Q: What are the two sequences?

A: The target, an HTH domain-containing protein from Nocardia, or possibly one domain of it: MALTETKAKVLGALAESERRLTVRELSELTELSERVADQDAAELERSGLAQGNGRGYRITGAGRALASKPVYREYGR

The starting binder, a nanobody numbered sequentially along its chain: QVQLQESGGGLVQAGGSLRLSCAGSGRFSSVIAMAWFRQAPGKEREFVSSIGRYLGRTVYRDSVKGRFTIARDNAANAVYLQMNSLKPEDTAVYYCAARDIFSGVDYWGQGTQVTVSS

Co-folded model of the target and the binder:
Amino acid sequence: MALTETKAKVLGALAESERRLTVRELSELTELSERVADQDAAELERSGLAQGNGRGYRITGAGRALASKPVYREYGR
Amino acid sequence: QVQLQESGGGLVQAGGSLRLSCAGSGRFSSVIAMAWFRQAPGKEREFVSSIGRYLGRTVYRDSVKGRFTIARDNAANAVYLQMNSLKPEDTAVYYCAARDIFSGVDYWGQGTQVTVSS
């Protein structure tokens, strides 16, 4: 799947996080407007890469599989 | 496409310090982490430290914890490695790396030599 630049930023922030991130937190971390961060997170949810509720978004297993693992864990191969 | 250029390597006596820099250029929108690796002659390249692009979470190889500190400047697409209490075993070529979110694509610098004399 090809991601737009802004969606790649949102997915990256979700992949780094161990918890749900609010739209405001996504906006702050990615430096995107809240509107763009929300639109991108919702689109990631429609694609099964994120899961939202009234408190924010978290990455799904499918989303984490798409996102790169932390560099440390990858280079042991 | 991402390009990385390391600097700051050199010759230093054991117990000394060096600060490595890595300047990035190109499109960083899909980069999710930056890292330092090192390779001594005749050995496999090994992980040293990494930092996440968004939350700034750090990971260190056990043998450098407490001596090395990774830092970032996202506006400059840069990562730094402060190396204190250097030991001869830290002698290696140090490489900067950037991990792309699309997995299987890692960008690498050309490396900077660090030599620690006893």

Q: Where does the nanobody sit?

A: Its CDR2 loop lies against the target's helical stretch from Lys9 to Glu16, making several backbone hydrogen bonds to that glutamate. CDR1 meets target Glu5, while CDR3 reaches target Leu3, Leu11, Ala67 and Tyr75. All structures and binding effects discussed here are computed, not measured.

Q: What happens with Ser50→Gln and Tyr54→Arg in CDR2?

A: This variant is predicted to bind much more weakly. Ser50 only grazes the target, but Tyr54 covers target Lys9, Gly12, Ala13 and Thr30. Arginine may suit that largely nonpolar patch and its lysine poorly, though no reliable pose emerges to show it.

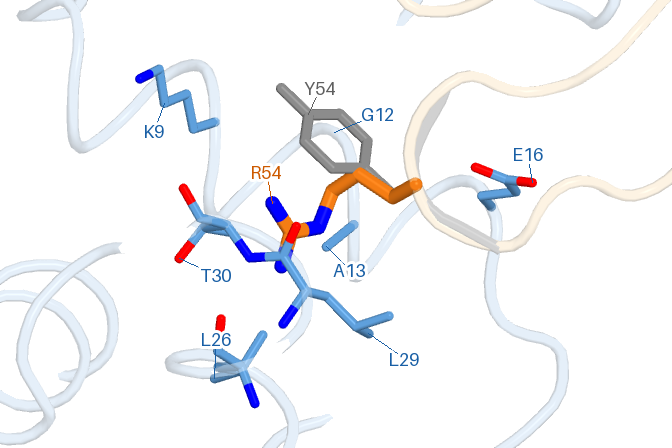
Tyr54→Arg overlaid on the earlier pose near target Lys9, Gly12 and Ala13, with the old side chain gray, the new one orange and target residues blue. These views use one predicted model apiece and draw its polar contacts as dashes; the text goes by what most predictions agree on, which may be fewer bonds.

Q: And Ile101→Leu in CDR3?

A: Tighter binding is predicted, making this the working design. Both side chains touch target Leu11 and Ala67, but the pose shifts: binder Ile32 gains target Gly12, and binder Tyr54 gains target Leu29. Leucine's different branching may let the nanobody settle better.

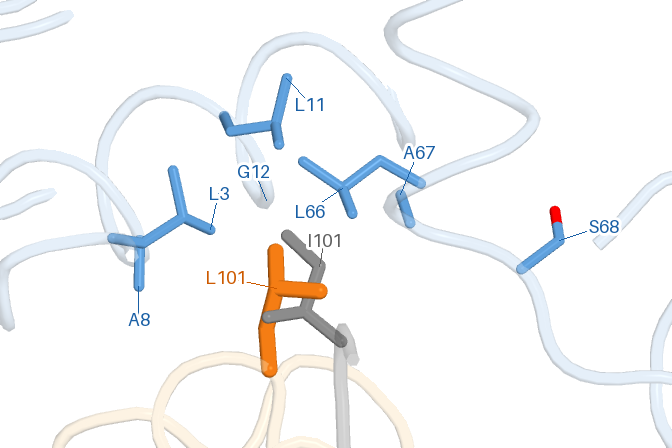
Ile101→Leu beside target Leu11 and Ala67.

Q: What about Tyr54→Phe with Val59→Trp, both in CDR2?

A: The pair is predicted to bind more tightly and joins the working design. Phe54 keeps all the tyrosine's contacts, and shedding a hydroxyl may suit the nonpolar patch. Position 59 only skims the target with either residue. Neither swap can be credited separately.

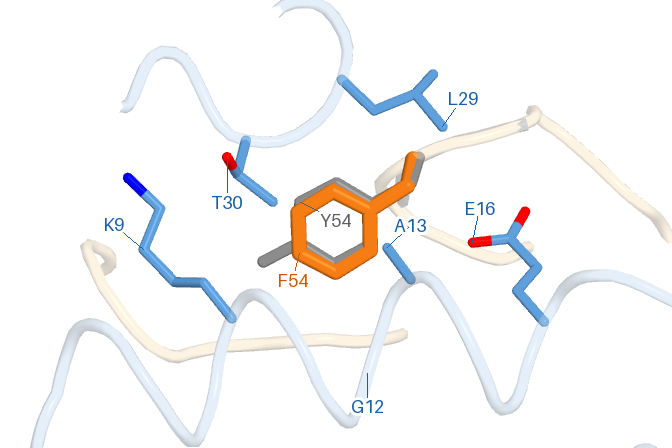
Tyr54→Phe among target Lys9, Gly12, Ala13, Leu29 and Thr30.

Q: How do Ala35→Pro in CDR1 and Arg53→Lys in CDR2 fare?

A: They are predicted to bind more weakly. Lys53 keeps the backbone bond to target Glu16 and avoids arginine's close approach to the like-charged target Lys9. Position 35 makes no lasting contact either way. The contacts leave the loss unexplained, though proline could disturb the nanobody's strand.

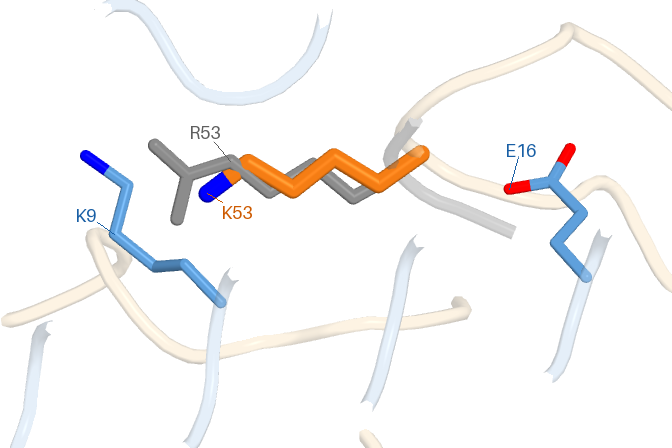
Arg53→Lys near target Lys9 and Glu16.

Q: What does Leu55→Ile do in CDR2?

A: Predicted binding is about unchanged, so leucine stays. Both residues rest against target Glu16, Ser17 and Leu29 and keep the backbone bond to Glu16, suggesting that branching matters little here.

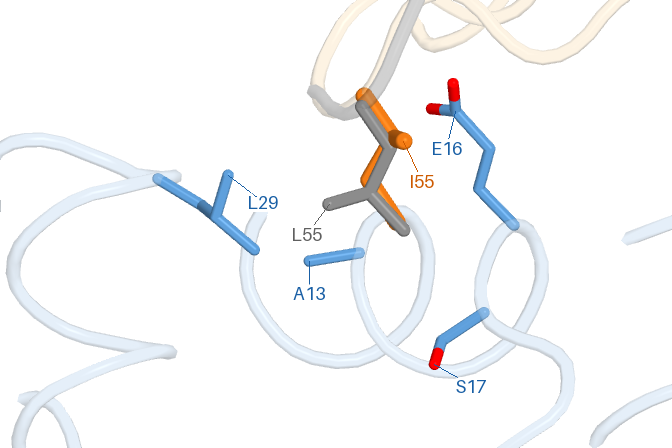
Leu55→Ile beside target Glu16, Ser17 and Leu29.

Q: And Gly52→His in the same loop?

A: The nanobody is predicted to bind far more weakly. Gly52 just brushes target Glu16, and the histidine variant has no dependable pose. A ring probably finds no room where the loop wraps around that glutamate.

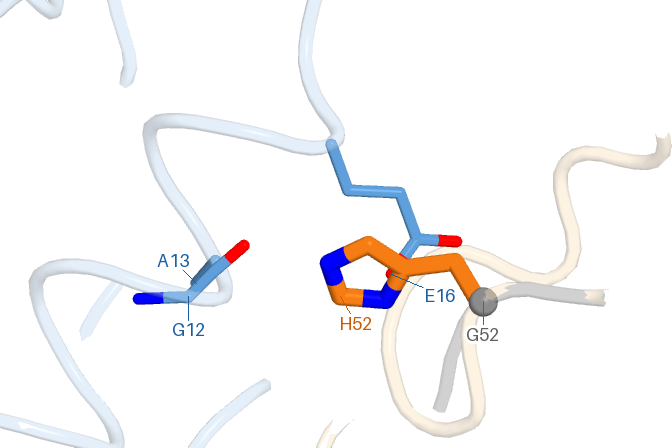
Gly52→His overlaid on the earlier pose near target Gly12, Ala13 and Glu16.

Q: What comes of Leu55→Asp with Gly104→Asn in CDR3?

A: Much weaker binding is predicted, with no trustworthy pose. Aspartate would replace leucine's nonpolar contact with a negative charge beside target Glu16. Asparagine might upset the backbone bond from Gly104 to target Lys69. Either could be responsible.

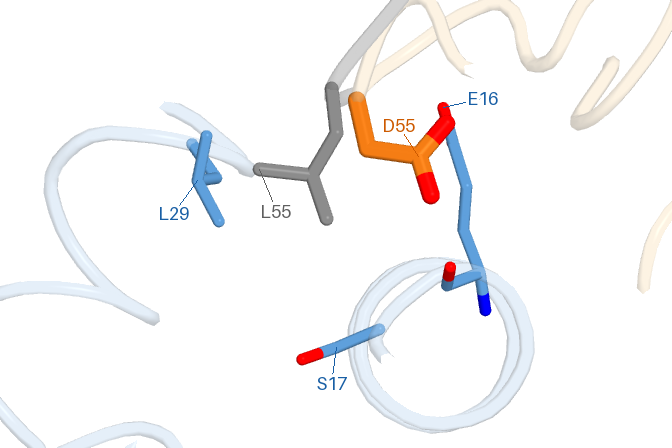
Leu55→Asp overlaid on the earlier pose near target Glu16, Ser17 and Leu29.

Q: What about Ala97→Pro and Phe102→Tyr in CDR3?

A: This variant is predicted to bind more weakly. Tyr102 touches target Thr4 and Glu5 just as phenylalanine does. Pro97 gives up a faint contact with target Tyr72, and binder Phe37 loses target Tyr75. Proline may distort the base of the loop, but its effect is not isolated.

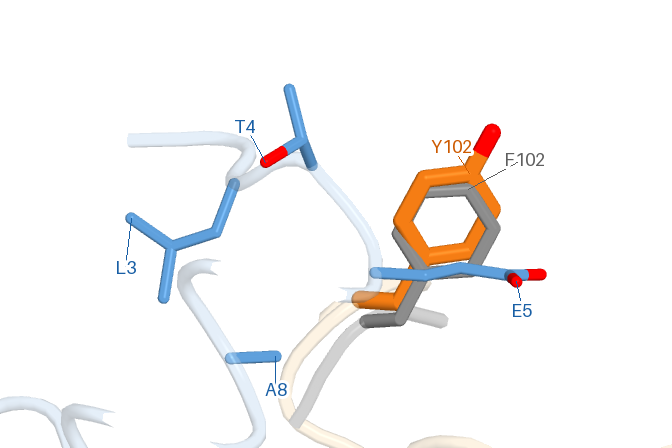
Phe102→Tyr near target Thr4 and Glu5.

Q: And Phe102→Val with Asp106→Glu, also in CDR3?

A: Together they are predicted to bind more tightly, and both enter the working design. Val102 adds target Leu3 to Thr4 and Glu5, while position 106 moves from target Tyr72 to Pro70 and Val71. Binder Ile32 picks up target Ala67 as binder Leu101 leaves it and Leu11. The gain may come from this broader repacking.

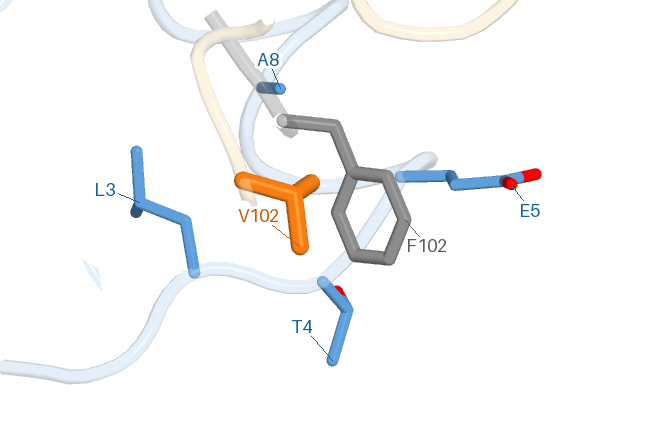
Phe102→Val beside target Leu3, Thr4 and Glu5.

Q: How does Leu55→Met compare?

A: It makes little difference to predicted binding, and leucine remains. Methionine reproduces the contacts with target Glu16, Ser17 and Leu29, so this spot seems to accept various similarly sized hydrophobic side chains.

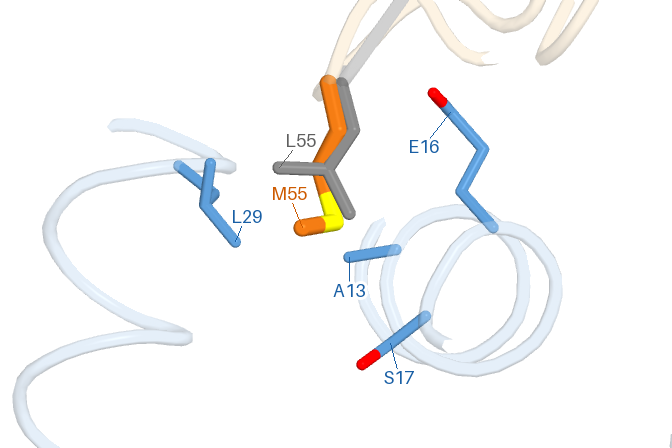
Leu55→Met beside target Glu16, Ser17 and Leu29.

Q: What follows from Arg27→Val in CDR1 with Phe54→Ala?

A: The pair is predicted to bind more weakly. Valine forfeits arginine's salt bridge to target Glu5. Alanine keeps the backbone bond to target Glu16, but of the patch under the ring it touches only Ala13. Both losses plausibly contribute.

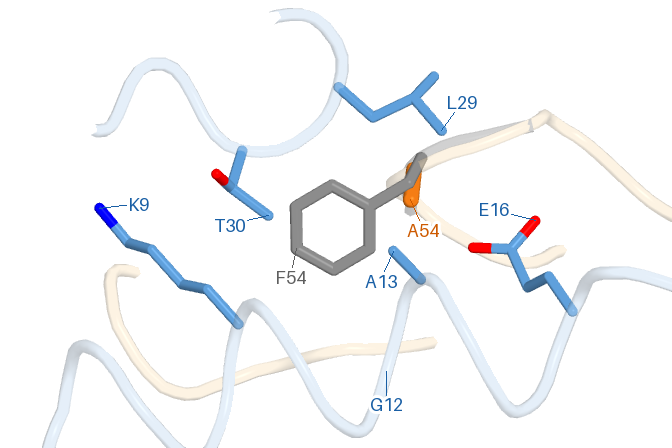
Phe54→Ala facing target Lys9, Gly12, Ala13, Leu29 and Thr30.

Q: What about Ser29→Asp in CDR1 with Gly52→Val?

A: Predicted binding is far weaker. Serine's hydrogen bond to target Glu5 gives way to two neighboring negative charges. Val52 presses against target Glu16 and Val71, and binder Gly56 loses its backbone bond to Glu16, which again suggests crowding at position 52.

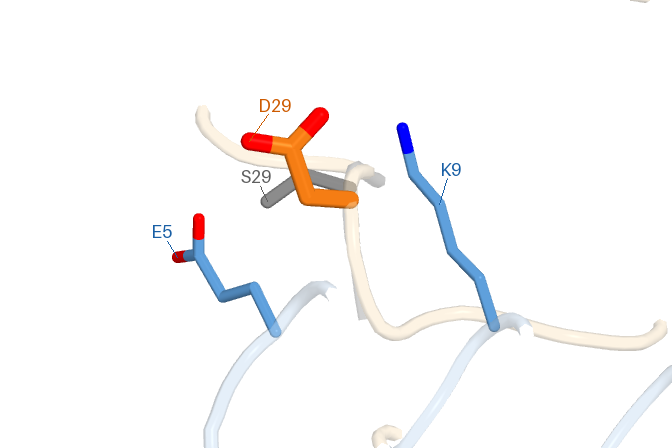
Ser29→Asp near target Glu5 and Lys9.

Q: And Ser29→Asp with Phe54→Val?

A: This combination is predicted to bind more weakly. Asp29 again faces the like charge of target Glu5, and Val54 loses target Lys9 while keeping the rest of the patch. The drop is smaller than with Val52, hinting that aspartate was not the whole cause there.

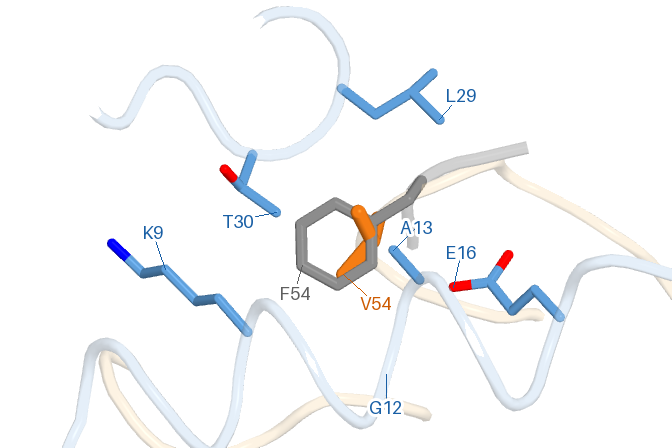
Phe54→Val among target Lys9, Gly12, Ala13, Leu29 and Thr30.

Q: What if Trp59→Val and Leu101→Ile restore two starting residues?

A: Predicted binding stays about level, and the working design stands. Val59 drops tryptophan's glancing contacts, while Ile101 touches target Leu3 and Ala8, as leucine now does. Tryptophan may add little, and leucine's earlier advantage may depend on the surrounding residues.

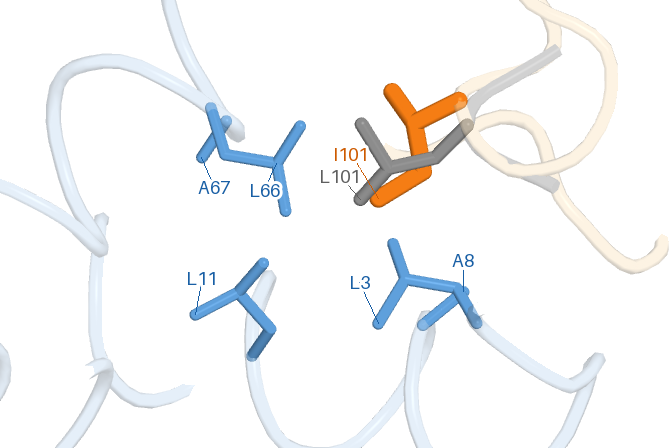
Leu101→Ile near target Leu3 and Ala8.

Q: How do Phe54→Asn and Gly56→Lys in CDR2 fare?

A: They are predicted to bind much more weakly, and no reliable pose is found. Asparagine would be a small, polar cover for the patch under Phe54. Lysine might strain the turn where Gly56 bonds to target Glu16.

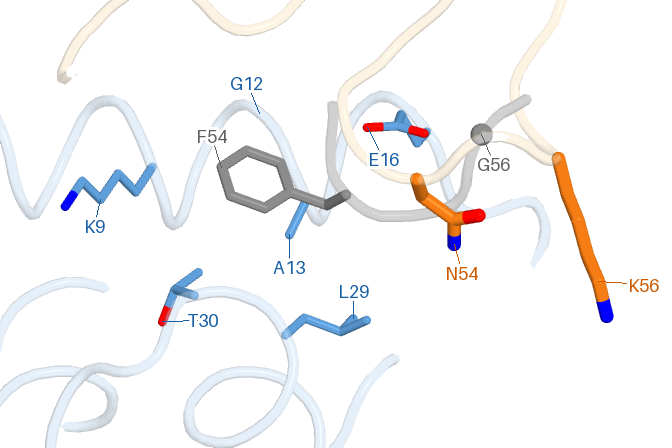
Phe54→Asn and Gly56→Lys overlaid on the earlier pose near target Gly12, Ala13 and Glu16.

Q: And Ala97→Gly?

A: No real change in binding is predicted, so alanine is kept. Either residue only brushes target Val71, and the methyl group seems to contribute little.

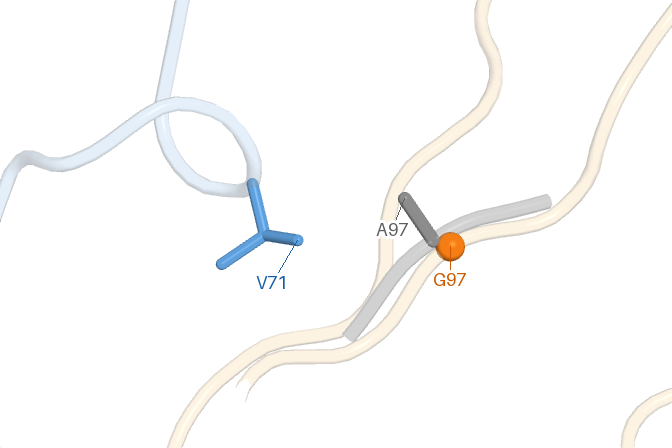
Ala97→Gly near target Val71.

Q: What about Ile32→Phe in CDR1 with Trp59→Val?

A: The variant is predicted to bind far more weakly. Ile32 fits against target Gly12 and Ala67, whereas the ring leaves Ala67 for Ala8 and Lys9. Binder Val102 also loses target Leu3 and Thr4. Val59 has little contact and was tolerated alongside Ile101, so the bulk of Phe32 is the likelier cause.

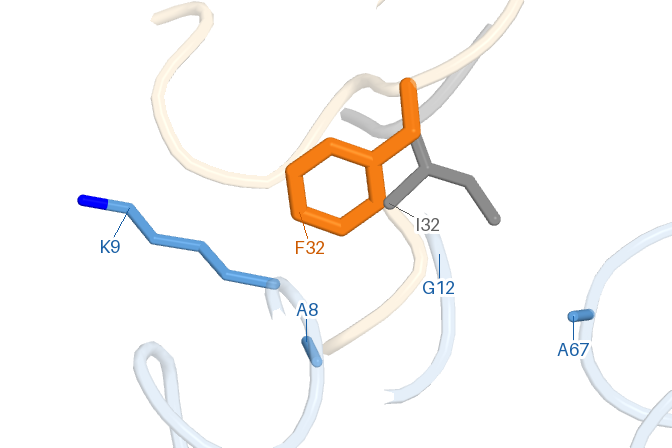
Ile32→Phe among target Ala8, Lys9, Gly12 and Ala67.

Q: Which design is best overall?

A: The working design carrying Tyr54→Phe, Val59→Trp, Ile101→Leu, Phe102→Val and Asp106→Glu. It is predicted to bind much more tightly than the starting nanobody, with a confidently modelled interface.

Its sequence: QVQLQESGGGLVQAGGSLRLSCAGSGRFSSVIAMAWFRQAPGKEREFVSSIGRFLGRTWYRDSVKGRFTIARDNAANAVYLQMNSLKPEDTAVYYCAARDLVSGVEYWGQGTQVTVSS

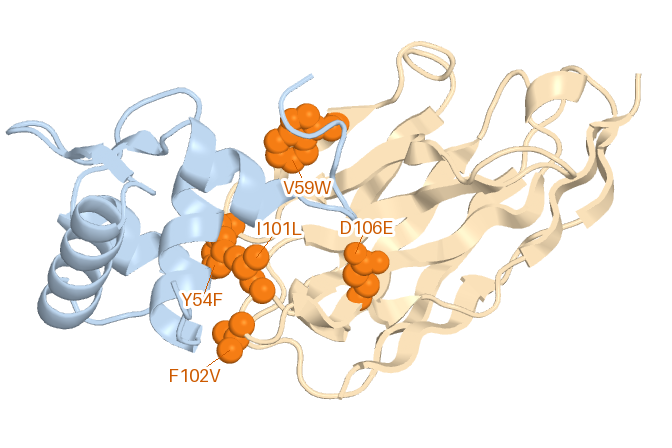
The final complex, with the target pale blue, the binder pale orange and side chains that differ from the start as orange spheres.

Q: What does this target want from a binder?

A: The predictions favor a CDR2 whose backbone, from 53 to 57, hydrogen-bonds to target Glu16, with glycine kept at 52 and probably 56. Binder position 54 does best with an aromatic ring over target Gly12, Ala13 and Leu29, while 55 accepts leucine, isoleucine or methionine.

In CDR1, they favor Arg27 and Ser29 as partners for target Glu5, and isoleucine at 32. In CDR3, they favor aliphatic residues at 101 and 102 near target Leu3, together with Glu106 against target Pro70 and Val71.

They disfavor side chains at 52 and, on evidence from paired swaps, extra bulk at 32, acidic residues at 29 or 55, small or strongly polar residues at 54, and proline at 35 or 97.